The starting design is an antibody Fv that sits on a bacterial CUE domain-containing protein, mostly by way of its heavy chain, covering a basic loop and the neighbouring helices.

Target sequence: MKADWREHIVSTPDVLRGKPRIKGTRIPVSLILGYLAAGNTIEEIKEEFPDLTKEQIVACLDYARDLSEYEVAV

Starting design: VH: QITLKESGPTLVKPTQTLTLTCTVSGFSLTYYDVNWIRQPPGKALEWLGVIWDDGDTDYNAAFMSRLTITKDNSKNQVVLTMNNMDPVDTATYYCARTSIVTPALYFDYWGQGTLVTVSS VL: DIQMTQSPSSLSASVGDRVTITCKASQDIDDNLAWYQQKPGKAPKLLIYDASSRATGVPDRFSGSGYGTDFTFTISSLQPEDIATYFCQQGDDKSPTFGQGTKLEIK

A model of the two together, with the target as the first chain:
């Protein structure tokens, strides 16, 4: 199943200063990517965030993949 | 188990600088926001400010000229510095974690609080 | 800043009574409202978030409702351990604010 981040990720100015986040939560995409970059599995992330689905976590990866197709400022 | 604990002086003289440390356990400051909130005796809670996961800060406009929040992620510490203390600043000071379950800003875990008295 | 006004400022009730506390916001906050319980000398405890959702472990006798500017917190059958001050809080990222509190006593 291919993830589509647009179904799961939103940015609104009134929440988290507009950082992209999982819809319906205060969980920024950057937090999930940080966990994955630290070597955590999807299952380990779900232990920390029990209400998240695999689809929501994978959507954060799809968001990053989409960004990597453009030049990313460091 | 998620815990927060405030530490620092309990008596401060007028004009002095208050420094309080919030030590957290059971969650990472790299990923969660921490707030400072105070309660003057017999009065409503007042939100002072937040340090976000990325280290940026936002402050209540009423206090922003004399308020600084910093953190050290590796030490699990969030530090409140408040300059030019006045007797009206006498309050119990709490640190509290932002809930992540919903977009709105709510506080799911609180420290026990520390009473700071400002008097000569 | 969004002002939160609670009513009443205090009340006395008997064990088993239905207790109702109201909170009014100075502007529309949708359902972005929480209710906290604070026992003497203790930190607040989150009971209700998003106006009507109970936090984990909160007994069913606690409930909330409302949308926009007018919000209600209810204890369906008052228990002795419910003696506390109750606060509402609006959850705007820029300036969260609290109601002045309602002190609940058992008569």

The structures and binding effects described here are inferred by computation, and none has been observed experimentally. Residues are numbered sequentially along each chain, not by an antibody scheme.

In CDR-H3, heavy I100 makes a main-chain hydrogen bond with the backbone of target R26 and rests against target I27 and F49, while heavy P103 nestles among target V15, R21, G24 and T25. In CDR-H2, heavy W52, D54 and D56 gather around target R17, and heavy D53 pairs with target K19. Heavy Y31, in CDR-H1, lies on a target helix at L31, G34 and Y35. The light chain contributes D93, which reaches target D14, L16 and R26. Each trial is compared with the parent, the best design up to that point.

Trial 1 makes the swap light D92Y in CDR-L3, where the aspartate has no lasting contact with the target. By the model, the variant is far less likely to bind. It cannot be placed reliably on the target, so contacts offer no explanation. Perhaps the aspartate helps shape the loop that presents light D93.

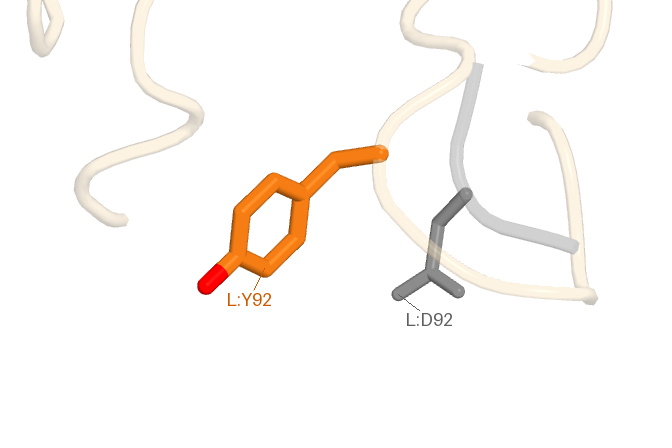
Light D92Y overlaid on the parent's pose, with the old side chain gray and the new one orange; target residues, blue in the close-ups, are too distant to appear here. Dashes in these pictures mark polar contacts in a single prediction; some don't hold up in repeat predictions, and the text doesn't count them.

Trial 2 combines heavy Y31H and L105I. The tyrosine lies on target L31, G34 and Y35, and the leucine leans on target R26. The modelled interaction gets weaker, and the parent stays. The histidine keeps target L31 and hydrogen-bonds to Y35 but misses G34, while the isoleucine only grazes R26. Light D93 also loses its hydrogen bond and salt bridge. Poorer packing at either swapped position could be responsible.

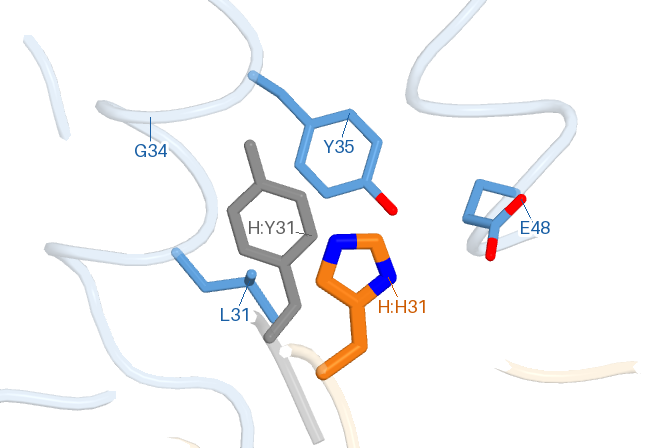
Heavy Y31H beside target L31, G34, Y35 and E48.

In trial 3, heavy V101N replaces a CDR-H3 valine that just brushes target G24 and T25. Predicted binding is essentially unchanged, and the swap is not kept. The asparagine is equally peripheral, which suggests that little depends on this side chain being hydrophobic.

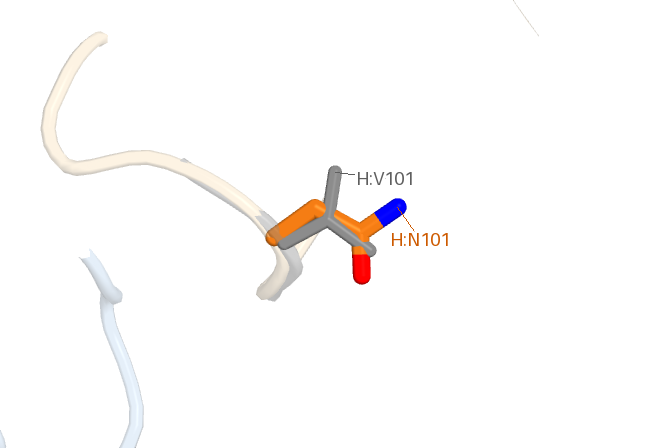
Heavy V101N, with no target residue near enough to draw.

Trial 4 is heavy D56I, at an aspartate that forms a salt bridge with target R17. The swap is expected to reduce affinity and is dropped. Isoleucine still lies against the arginine, but in this parent a nonpolar contact apparently does not repay the lost charge pair.

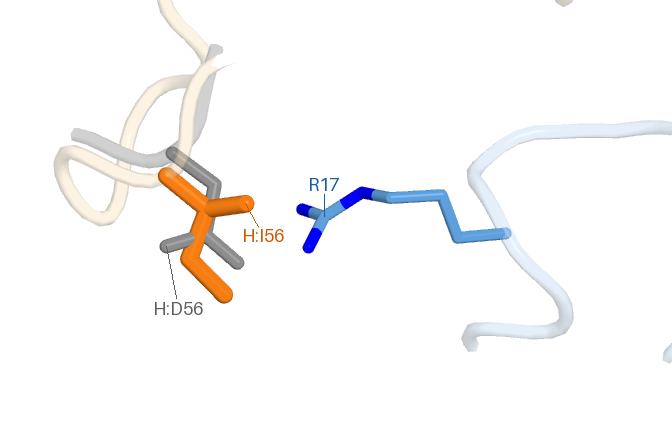
Heavy D56I next to target R17.

Trial 5 pairs heavy D33W, at a CDR-H1 residue that skims target L16 and R26, with heavy L105D, at the leucine resting on R26. The modelled interaction becomes much weaker, and no dependable binding arrangement emerges. The indole may be too large for the space, or the new aspartate may be costly to bury, even near an arginine.

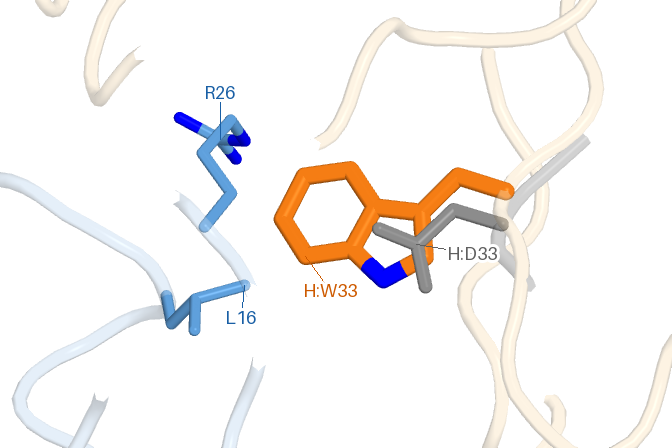
Heavy D33W with target L16 and R26.

Trial 6 replaces two aromatics through heavy Y31L and W52N. The tyrosine covers the target helix around L31, and the tryptophan flanks target R17. Binding is far less likely, by the model, and the starting design remains the parent. The antibody's position becomes uncertain. Removing two broad rings probably costs too much contact surface, though their shares cannot be separated.

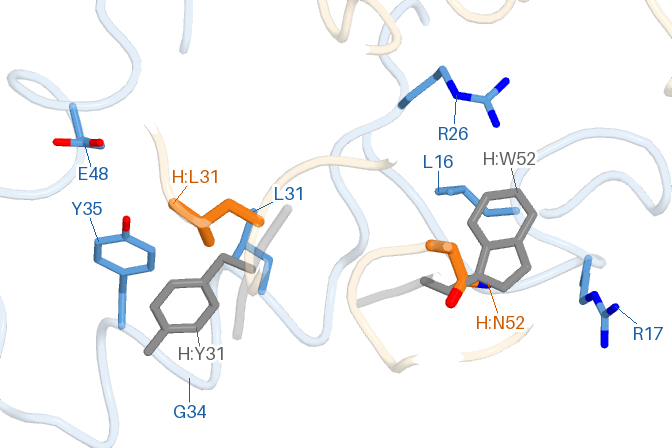
Heavy Y31L and W52N among target L16, R17, R26, L31, G34, Y35 and E48.

Trial 7 brings heavy I100L and T102S. The isoleucine holds the backbone of target R26 and touches I27 and F49, while the threonine grazes target G24, T25 and R26. The modelled interaction gets stronger, and both swaps enter the parent. Leucine keeps the old contacts and adds packing against target R26, while serine stays marginal. Elsewhere, heavy D53 gains a salt bridge to target R17, and light D93 loses its hydrogen bond to target L16. Branching farther from the backbone may help leucine fit, but neither swap is tested alone.

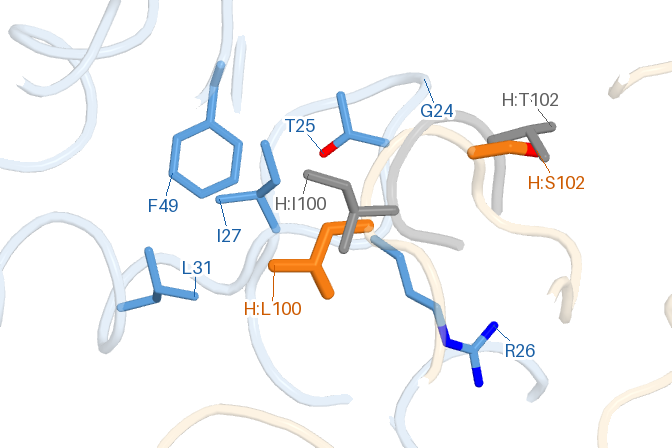
Heavy I100L and T102S against target G24, T25, R26, I27, L31 and F49.

Trial 8 makes heavy Y31D and D33G. In this parent the tyrosine touches target L31 and G34, and the aspartate hardly reaches target L16. The pair is expected to reduce affinity. The new aspartate retains only target L31, and glycine makes no stable contact. Heavy Y32 and T98 also lose their packing on the target, and the CDR-H2 salt bridges shift. A short, charged side chain probably suits the nonpolar helix face poorly, and glycine may loosen the loop.

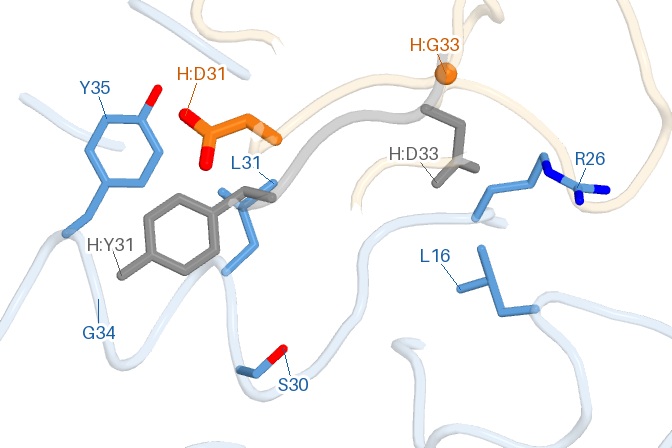
Heavy Y31D and D33G near target L16, R26, S30, L31, G34 and Y35.

Trial 9 tries heavy W52Y, at the ring flanking target R17, with heavy S102E, at the serine skimming target G24, T25 and R26. The modelled interaction is about as strong as before, so the parent stands. Tyrosine takes over the packing on the arginine, and glutamate remains at the fringe. The indole itself seems dispensable, and heavy position 102 appears tolerant.

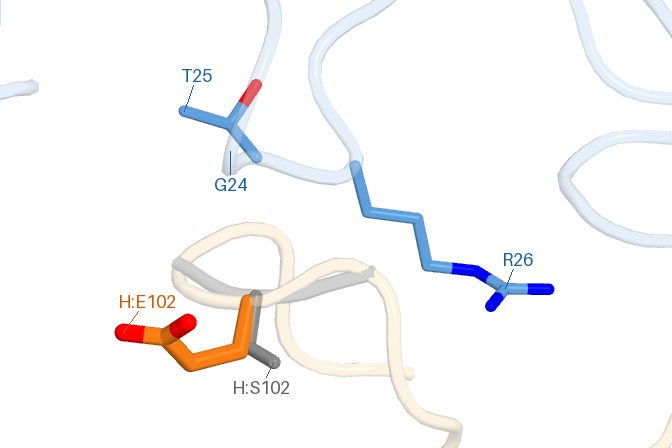
Heavy S102E alongside target G24, T25 and R26.

Trial 10 joins heavy V101H to P103Y. The valine only brushes target G24 and T25, whereas the proline sits among V15, R21, G24 and T25, with its backbone hydrogen-bonded to target R26. The model makes this variant much less likely to bind and finds no convincing placement for it. Since heavy position 101 has accepted asparagine, I suspect the bulky tyrosine in the proline's niche, though the histidine may contribute.

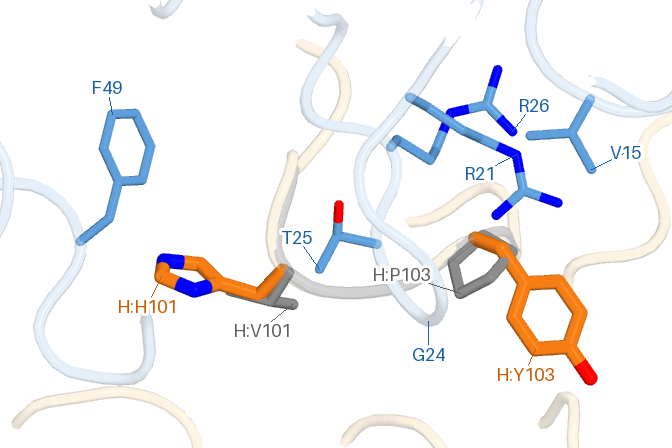
Heavy P103Y and V101H with target V15, R21, G24, T25, R26 and F49.

Trial 11 introduces heavy L100P and V101G. The leucine contacts target R26, I27 and F49, and the valine lies at the edge of G24 and T25. The modelled interaction weakens. Proline preserves the backbone hydrogen bond, presumably through its carbonyl, and still meets target I27 and F49, but gives up packing on R26. Glycine stays peripheral, and heavy P103 loses target R21. Both swaps alter backbone freedom, so the loop may sit differently.

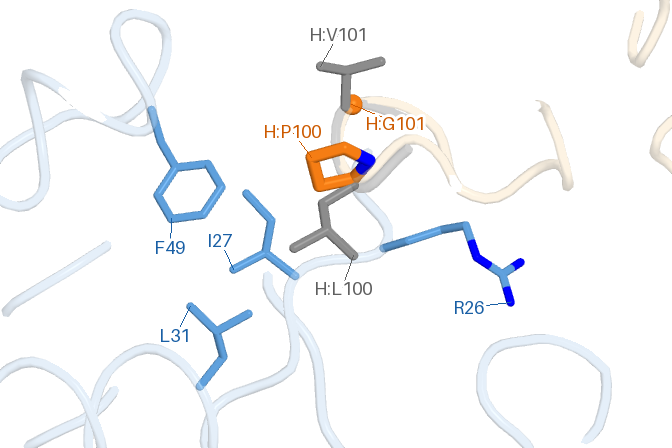
Heavy L100P and V101G by target R26, I27, L31 and F49.

Trial 12 makes heavy W52E and D53S. The tryptophan lies against target R17, and the aspartate bridges to both R17 and K19. Together the swaps are expected to enhance affinity, and this becomes the parent. Glutamate forms a salt bridge with target R17, serine has no persistent contact, and heavy D54 switches from target R17 to K19. Heavy Y31 regains target Y35, although heavy Y32 and T98 lose packing and light K94 comes near the like-charged target R17. The loop's net charge is unchanged, so the benefit plausibly comes from better placement of its acids.

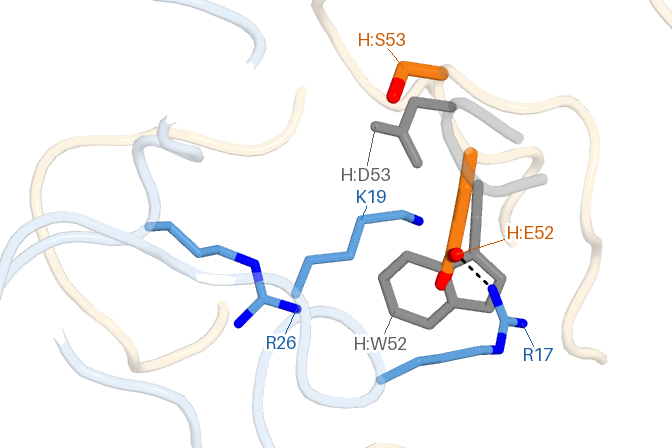
Heavy W52E and D53S facing target R17, K19 and R26.

Trial 13 combines heavy V101G, at the valine grazing target G24 and T25, with light D92Y, at an aspartate without a regular target partner. By the model, binding is less likely. Neither new residue gains a contact, and heavy P103 again loses target R21. That loss accompanies both variants with this glycine, hinting at a slacker CDR-H3, but the light swap was unfavorable alone in trial 1 and could also account for the result.

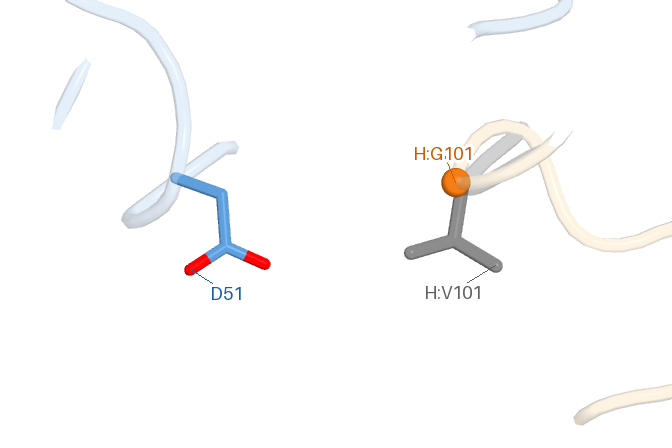
Heavy V101G with target D51.

Trial 14 applies heavy D56I to the current parent, where the aspartate both packs against target R17 and forms a salt bridge with it. The modelled interaction strengthens, and the swap is carried forward. Isoleucine keeps only the packing, just as in trial 4, where the outcome was the opposite. The likely difference is heavy E52: with that glutamate pairing with the arginine, a nonpolar neighbour may be worth more than another acid. The other inherited swaps could also matter.

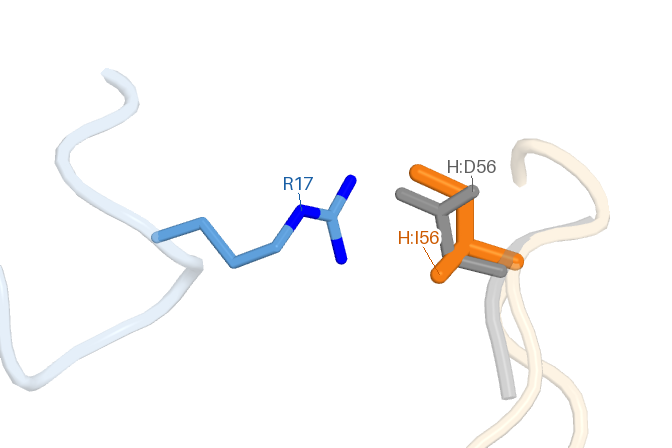
Heavy D56I beside target R17.

Trial 15 changes one residue, heavy P103L, at the proline surrounded by target V15, R21, G24 and T25. A large reduction in affinity is predicted. Leucine keeps the backbone hydrogen bond to target R26 and most of the packing, but loses R21. Farther away, heavy Y31 slides from target G34 and Y35 toward S30, and heavy D54 lets go of target K19. The compact, rigid proline seems to set how the whole heavy chain sits.

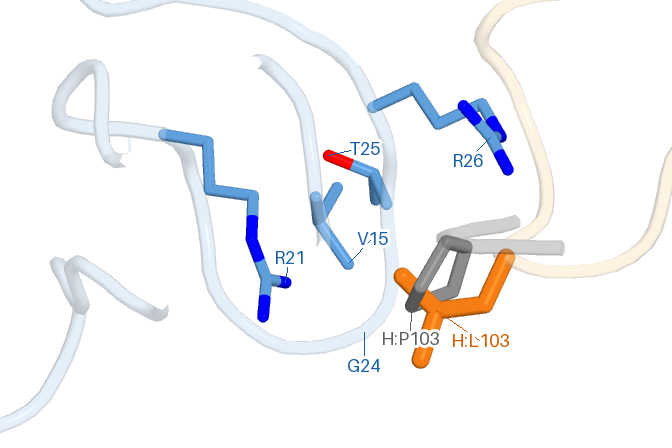
Heavy P103L amid target V15, R21, G24, T25 and R26.

Trial 16 makes heavy D54Y and L100F. The aspartate now bridges target R17 and K19, and the leucine rests on R26, I27 and F49. The modelled interaction gets far weaker. Tyrosine touches target K19 and hydrogen-bonds to S30, but the salt bridges are gone. Phenylalanine keeps the leucine's contacts and adds target L31, while heavy Y31 loses target G34. The missing charge is a plausible cause, as is crowding by the larger ring.

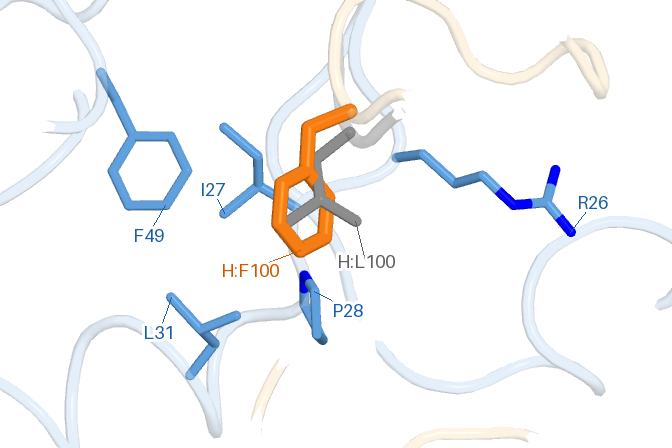
Heavy L100F against target R26, I27, P28, L31 and F49.

In trial 17, heavy E52W replaces the glutamate paired with target R17, and heavy L100P replaces the leucine on target R26, I27 and F49. This variant is much less likely to bind, by the model. Tryptophan spreads over target L16, R17 and R26, and light D93 recovers its polar contacts, while proline again lacks packing on R26. The added contacts apparently cannot make up for losing the glutamate and leucine together.

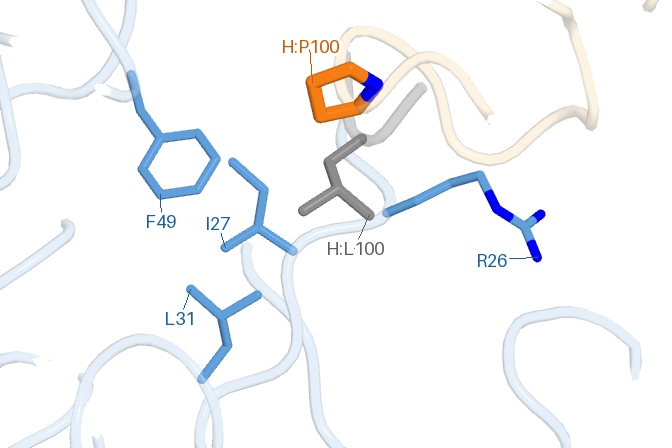
Heavy L100P near target R26, I27, L31 and F49.

Trial 18 couples heavy E52W, again at the salt bridge to target R17, with light K94S, at a lysine with no consistent target contact. Predicted affinity falls, and the parent is retained. Tryptophan lies against the arginine, and serine finds no partner. The lost salt bridge is the simplest explanation, though an indirect effect of the light swap is not excluded.

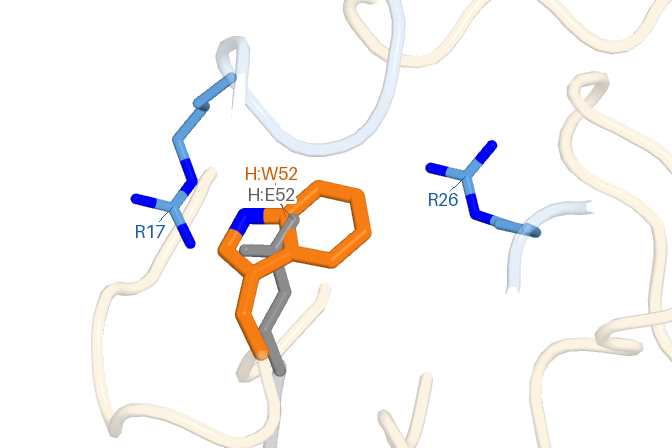
Heavy E52W with target R17 and R26.

The best design is the parent from trial 14, carrying heavy W52E, D53S, D56I, I100L and T102S with an unchanged light chain. Its interface is confidently predicted, and its modelled interaction is far stronger than that of the starting design.

Final design: VH: QITLKESGPTLVKPTQTLTLTCTVSGFSLTYYDVNWIRQPPGKALEWLGVIESDGITDYNAAFMSRLTITKDNSKNQVVLTMNNMDPVDTATYYCARTSLVSPALYFDYWGQGTLVTVSS VL: DIQMTQSPSSLSASVGDRVTITCKASQDIDDNLAWYQQKPGKAPKLLIYDASSRATGVPDRFSGSGYGTDFTFTISSLQPEDIATYFCQQGDDKSPTFGQGTKLEIK

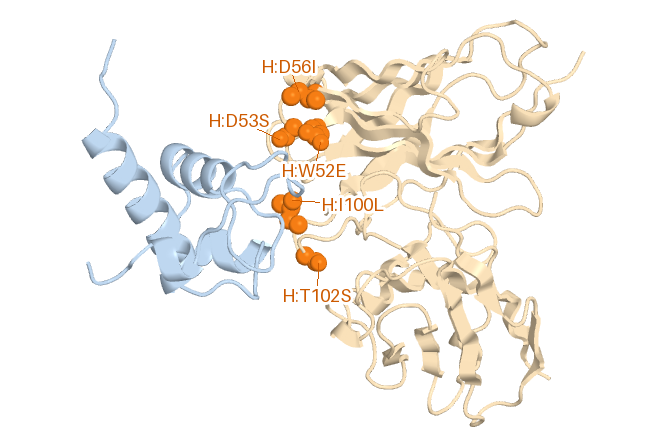
The final complex, with the target pale blue, the binder pale orange and the side chains that differ from the start as orange spheres.

The predictions favor a binder that meets target R17 and K19 with well-placed acids, here heavy E52 and D54. In that setting, though not in the starting one, a hydrophobic isoleucine is preferred at heavy position 56. Around target R26, they favor backbone hydrogen bonds from CDR-H3, with leucine at heavy 100 reaching target I27 and F49 and proline at heavy 103 tucked against target V15 and R21. The helical surface appears to suit aromatics, with heavy Y31 covering target L31, G34 and Y35 and heavy Y32 hydrogen-bonding to target E48.

Heavy positions 101 and 102 have room for some polar side chains. The clearest things to avoid, by the model, are a larger residue in place of heavy P103 and tyrosine at light 92. On the less direct evidence of paired swaps, the predictions also discourage shrinking heavy Y31, replacing heavy D33 or L105, putting proline or phenylalanine at heavy 100 or glycine at heavy 101, and trading the acids at heavy 52 and 54 for aromatic rings.